Student: The target is the bacterial proteinase inhibitor I4 serpin: MFIILFWSLFLFTAVRAGEDTPAFPPAGEGAVRFVLPLPSQDDESLFKLELIVGKTVRIDAQNNYSFAGKIEKEQTNGRDSTLYRVTRFGPMTGTLMAVDPDTPLVDRFVTLGGDPFFIRYNSRMPVVIYVPEGAEVRYRLWSAGPEIRMAEEG

The starting minibinder is: SKTYLVIFELDEEMNEESARKELKEYAKALKEKGIDVKFKAEKGKDQDGKDILTFSGVPKNEQ

Co-folded model of the target and the binder:
Amino acid sequence: MFIILFWSLFLFTAVRAGEDTPAFPPAGEGAVRFVLPLPSQDDESLFKLELIVGKTVRIDAQNNYSFAGKIEKEQTNGRDSTLYRVTRFGPMTGTLMAVDPDTPLVDRFVTLGGDPFFIRYNSRMPVVIYVPEGAEVRYRLWSAGPEIRMAEEG
Amino acid sequence: SKTYLVIFELDEEMNEESARKELKEYAKALKEKGIDVKFKAEKGKDQDGKDILTFSGVPKNEQ
């Protein structure tokens, strides 16, 4: 006679993600908050996250454009509590080669200019960024190969 | 030749006077790099009907 014991489900106290805290207040007037939780990885030092902020505009597809402005890093109530902010977009800038007047316009995601904005991959904290209303926040994961090689003396 | 383009969205914080001041700083920075551009202004609207002010020009030594 076999007795099957069924174990009761363990209740875990879940921490609510995305809830407002003193470290991550709601967005102020004219801004919106984006919260990006990061999945855990086996070796997070091999990864970094590129934050990409921009707006969709209707322009030609042939030339490069960017917005003036920058992503600023803000430290809050501790060494590990970090948030990011774009206070405003500056003007859109570009250099154009001659373009036919009949060139069709398309919707393009035009980003802030300058170098890519990288942050350390840390799944213990969400990525929290505040941007002007109407802005879009995108991201890209970067991964490094694990091997580190020695340079030769020249 | 390259055309330099600078586009401002106009609102309560950015009027034509403010845009021209920012453009002046941009043009000064370009001139320090050897790029001397005389900008022309043109008013218009963006995709959402918002007022914009567009500055464009070609460097003088590329005429």

All structures and binding outcomes here are computed predictions, with nothing measured experimentally.

What does V6E/F8W do?

Tutor: In the binder's first strand, V6 packs against the target's P91 and T93, and F8 against P91. Predicted binding is reduced, and no reliable pose emerges. A charge at 6 or extra bulk at 8 may fit poorly around the proline.

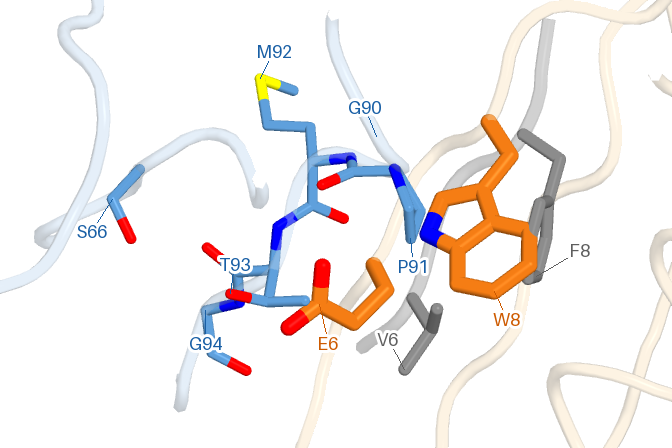
V6E/F8W is overlaid on the earlier pose near target P91 and T93, with old side chains gray, new ones orange and target residues blue. These views use one predicted model apiece and draw its polar contacts as dashes; the description keeps to bonds found in a majority of the models.

Student: Next along that strand, E9 forms a salt bridge with target K55. What about E9P?

Tutor: It reduces predicted binding and leaves the binder's placement uncertain. Proline has neither the negative charge nor a backbone NH, so it could cost both the bridge and the strand's regular shape.

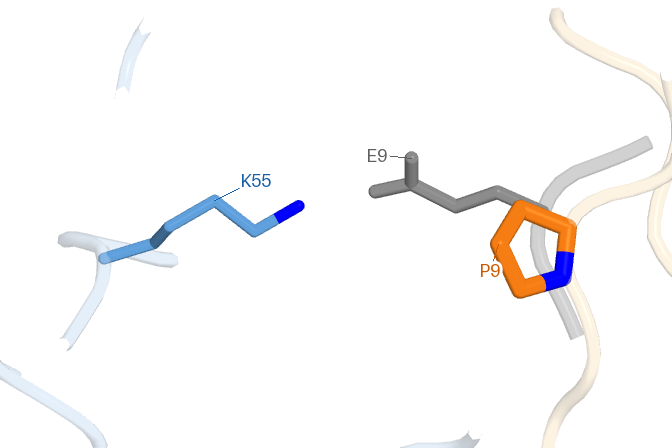
E9P is shown with target K55.

Student: And V6H/I7M?

Tutor: V6 touches target P91 and T93, while I7 packs on target M92 and hydrogen-bonds to it backbone to backbone. Predicted binding is reduced, with no dependable pose. Both mutations remove β-branched residues, which favor strands, though either could be responsible.

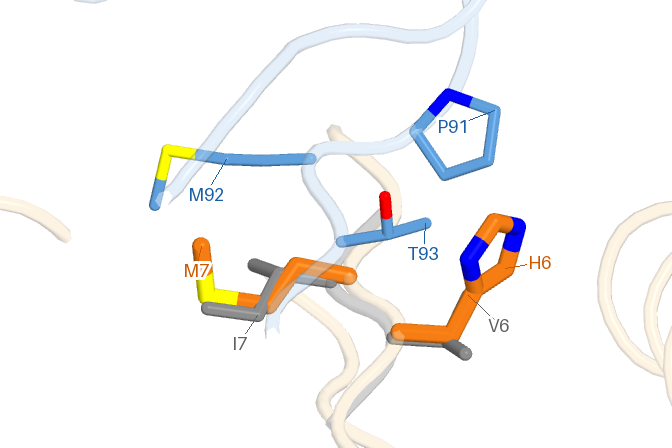
V6H/I7M is overlaid on the earlier pose beside target P91, M92 and T93.

Student: How does L5N/E22D fare?

Tutor: L5 makes a backbone hydrogen bond with target G94 and packs against L96. E22, in the binder's first helix, forms a salt bridge with target R88. This design also has reduced predicted binding and no trustworthy pose. Asparagine may suit the leucine contact poorly, or the shorter aspartate may not reach the arginine.

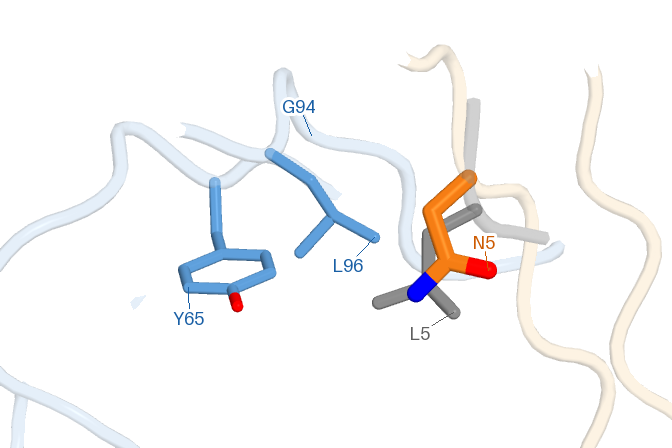
L5N appears with target Y65, G94 and L96.

Student: V6I/E13Q changes the valine on target P91 and T93, plus a loop residue with no steady target contact. What happens?

Tutor: Predicted binding is improved, making this the working design. I6 keeps both contacts, Q13 just grazes target R88, and the binder's E22 loses its bridge to R88. Isoleucine may pack more fully while staying β-branched, but this pair cannot tell us which mutation helps.

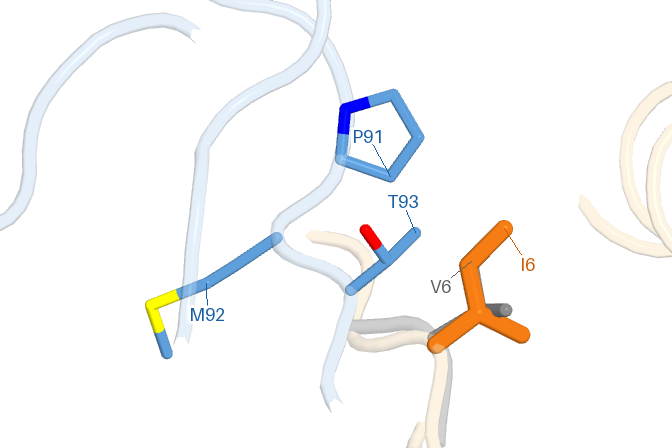
V6I is shown against target P91, M92 and T93.

Student: What about I7K, at the residue that bonds to and packs on target M92?

Tutor: It improves predicted binding and joins the working design. K7 keeps the backbone bond and the packing, so the contacts don't explain the gain. Lysine's long hydrocarbon stem may lie along the methionine while its charge stays in water.

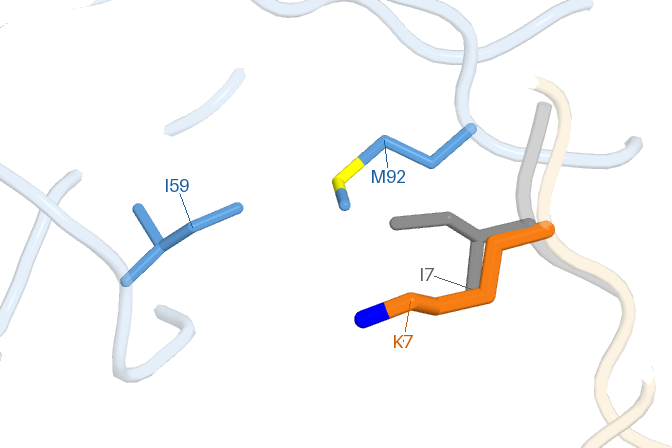
I7K appears with target I59 and M92.

Student: Binder V37 sits in a loop without steady target contact. Does V37I matter?

Tutor: Predicted binding is reduced, so valine stays. I37 makes no steady contact either, and although the binder's L5 gains packing on target G94, nothing at the interface accounts for the loss.

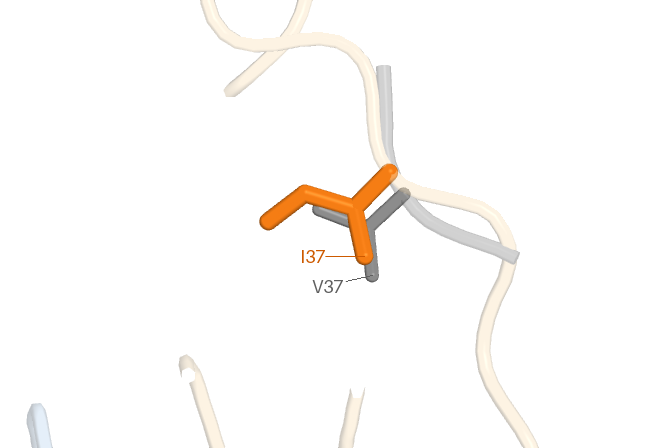
V37I is shown with no target residue close enough to draw.

Student: I6 packs on target P91 and T93. What does the reversal I6V do?

Tutor: On its own, it reduces predicted binding. Valine touches the same two residues, and the binder's K2 picks up target T95. This isolates a preference for isoleucine at 6, probably because its extra carbon fills the space better.

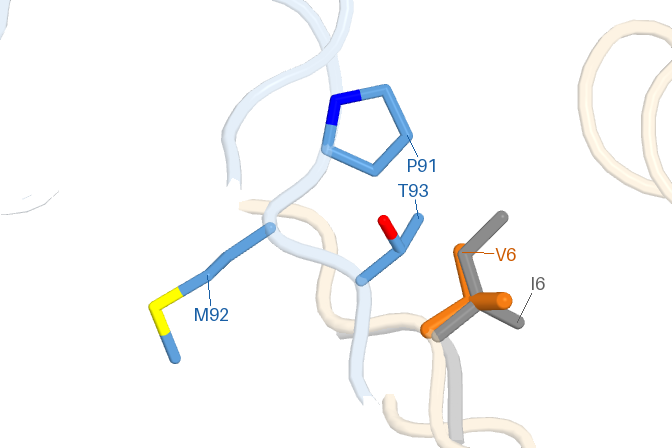
I6V is drawn beside target P91, M92 and T93.

Student: And Y4V/K7L?

Tutor: In the first strand, Y4 rests on target T95, and K7 bonds to and packs on target M92. Predicted binding is sharply reduced, and the pose becomes unreliable. Losing the ring at 4 or the lysine at 7 could each contribute.

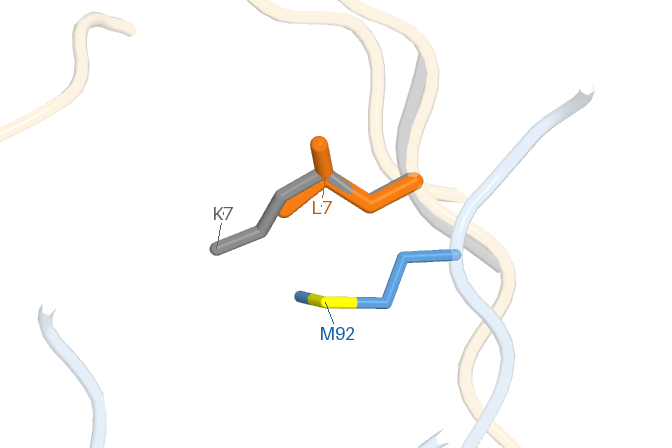
K7L is shown with target M92.

Student: K2R/Y4H changes the loop residue touching target M97 and the ring on target T95. How does it do?

Tutor: Here predicted binding is improved, and both mutations are carried forward. R2 spreads across target T95, L96 and M97, while H4 keeps a ring on T95. Arginine's broader contact is a plausible cause, though histidine may share the credit.

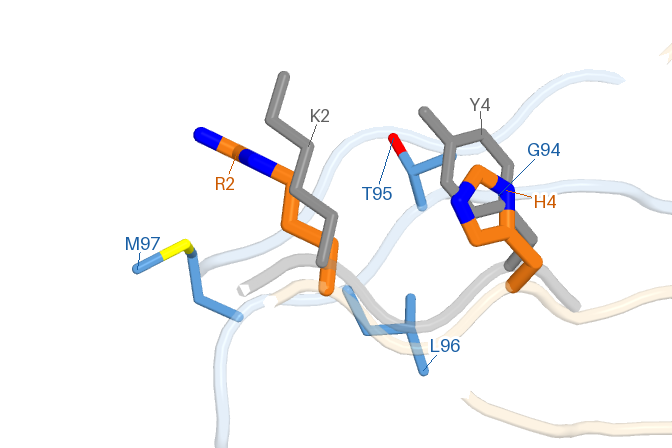
K2R/Y4H appears along target G94, T95, L96 and M97.

Student: With R2 on those three target residues, what does R2V do?

Tutor: Predicted binding is greatly reduced, with no well-defined pose. Valine is probably too short to cover that stretch, and it also gives up the positive charge.

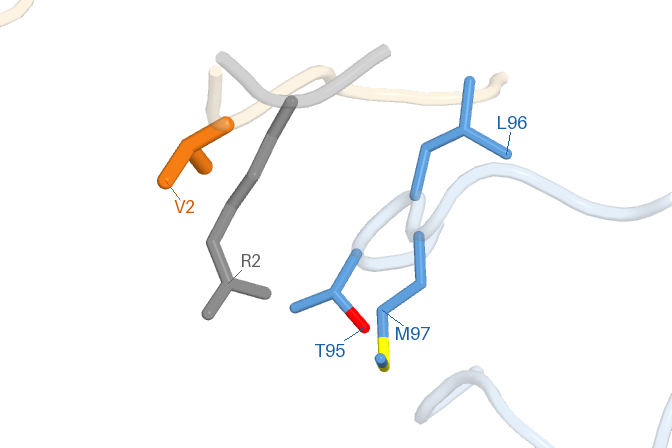
R2V is shown beside target T95, L96 and M97.

Student: I52, in the binder's third strand, has no steady target contact. What about I52T?

Tutor: This mutation improves predicted binding and enters the working design. T52 has no steady contact either, but the binder's Q47 gains a hydrogen bond to the backbone of target T56. The effect may be indirect, through the position of the loop carrying Q47.

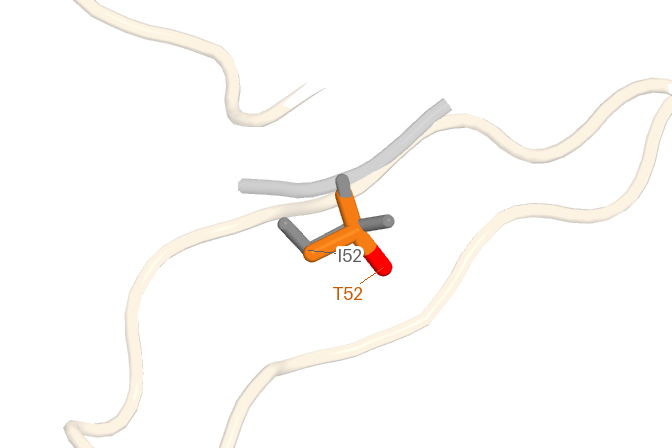
I52T is shown with no target residue near enough to include.

Student: What if I6V/K7I restores both starting residues?

Tutor: I6 currently packs on target P91 and T93, and K7 both bonds to and packs on target M92. Predicted binding is reduced by a large margin. V6 retains its contacts, while I7 keeps the backbone bond but loses the packing. The result agrees with the single mutations, which favor isoleucine at 6 and lysine at 7.

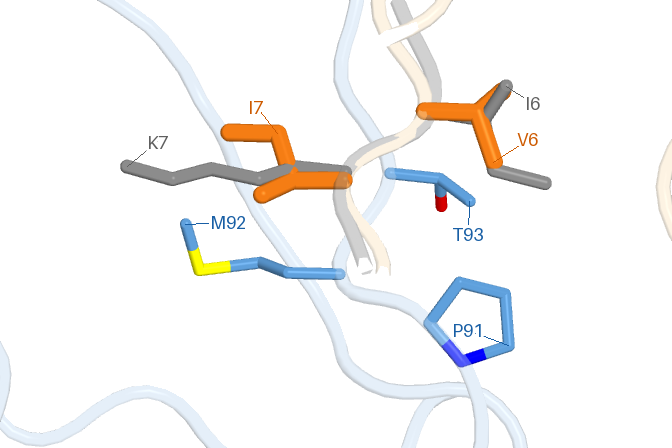
I6V/K7I is drawn with target P91, M92 and T93.

Student: How about R2F/Q47F?

Tutor: R2 covers target T95, L96 and M97. Q47 hydrogen-bonds to the backbone of target T56 and R58 and packs on V57 and R58. With the two phenylalanines, predicted binding is reduced. F2 loses T95, and F47 keeps only the packing on R58. Phenylalanine's side chain cannot replace glutamine's hydrogen bonds, which may explain part of the loss.

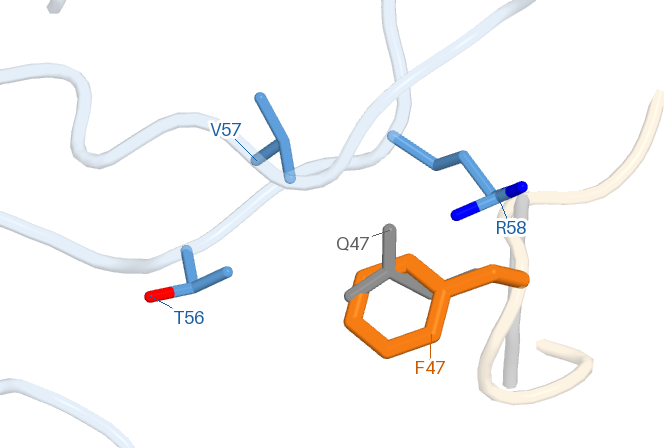
Q47F appears with target T56, V57 and R58.

Student: F8 packs on target P91, and E9 pairs with target K55. What comes of F8N/E9K?

Tutor: Predicted binding is heavily reduced, and no convincing pose remains. The design removes a ring from the proline and puts a positive charge where it would likely repel K55. Either could be costly.

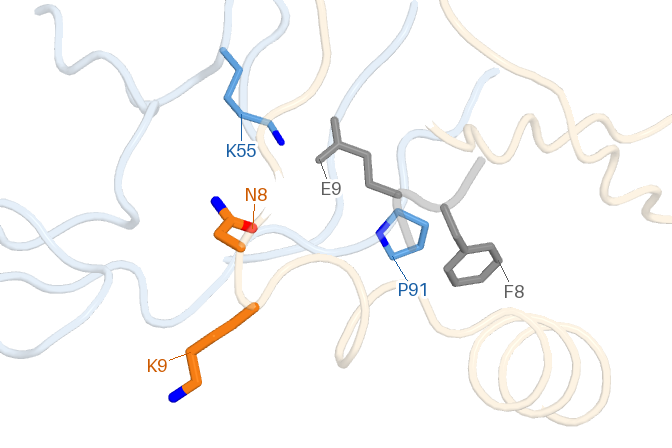
F8N/E9K is overlaid on the earlier pose near target K55 and P91.

Student: E17K/T54S changes the binder's first helix and third strand, where neither residue steadily touches the target. Does it register?

Tutor: Yes, predicted binding is improved, and the working design takes both. Neither new residue makes a steady target contact, so the interface offers no explanation.

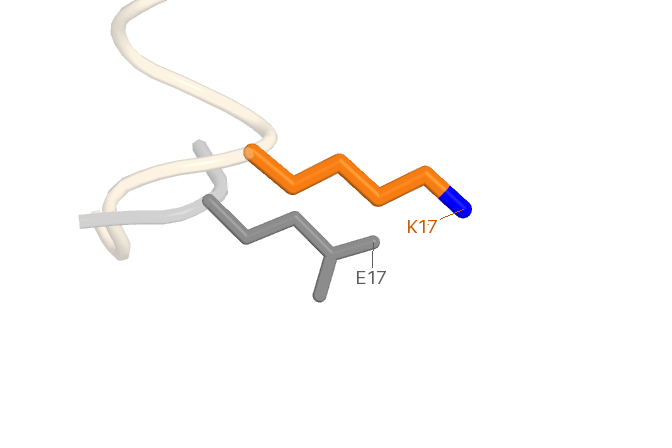
E17K is shown with no target residue within drawing range.

Student: And L5N alone, at the leucine that bonds to target G94 and packs on L96?

Tutor: It strongly reduces predicted binding. N5 keeps both the backbone bond and the L96 contact, so the difference probably lies in the quality of the packing: a small polar amide is a poor partner for leucine.

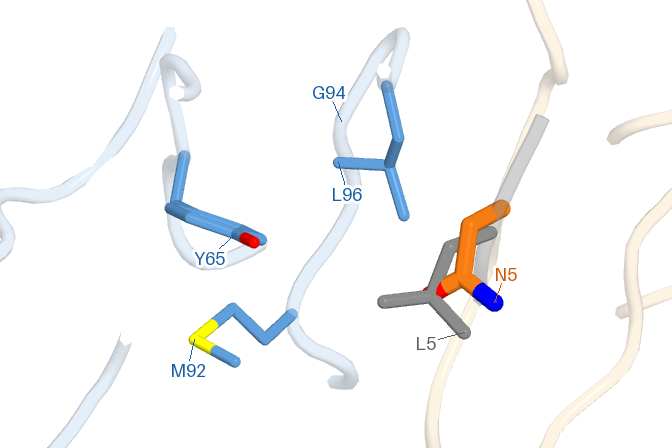
L5N is drawn with target Y65, M92, G94 and L96.

Student: Which design is best overall?

Tutor: The working design, which carries K2R/Y4H/V6I/I7K/E13Q/E17K/I52T/T54S. Its predicted binding is greatly improved over the start, and its modelled interface is confident. Its sequence is: SRTHLIKFELDEQMNEKSARKELKEYAKALKEKGIDVKFKAEKGKDQDGKDTLSFSGVPKNEQ

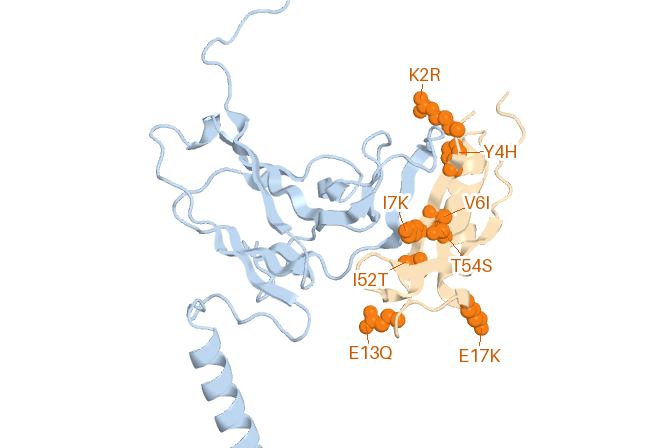
The final complex shows the target in pale blue, the binder in pale orange and side chains that differ from the start as orange spheres.

Student: So what does this target want from a binder?

Tutor: The predictions favor a strand paired with the target's own, with binder T3, L5 and K7 making backbone hydrogen bonds to target L96, G94 and M92. Single mutations support a long arginine at 2 by target T95 and M97, hydrophobic leucine at 5 against L96, isoleucine at 6 over P91 and T93, and lysine at 7, although its packing on M92 is absent from the final model. Glutamate at 9 pairs with target K55. Rings at 4 and 8, on target T95 and P91, also appear suitable, but those positions change only alongside others.

Beyond the strand, the binder's Q47 hydrogen-bonds to the backbone of target T56 and R58, Q13 hydrogen-bonds to target R88, and Y26 packs on target T93. Threonine at 52 and valine at 37 are favored despite making no steady contact.

The predictions argue against valine at 2 or 6, asparagine at 5 and proline at 9. Less certainly, because they come in pairs, they also discourage charge at 6, charge reversal at 9, and losing the rings at 4 and 8 or the hydrogen-bonding side chain at 47.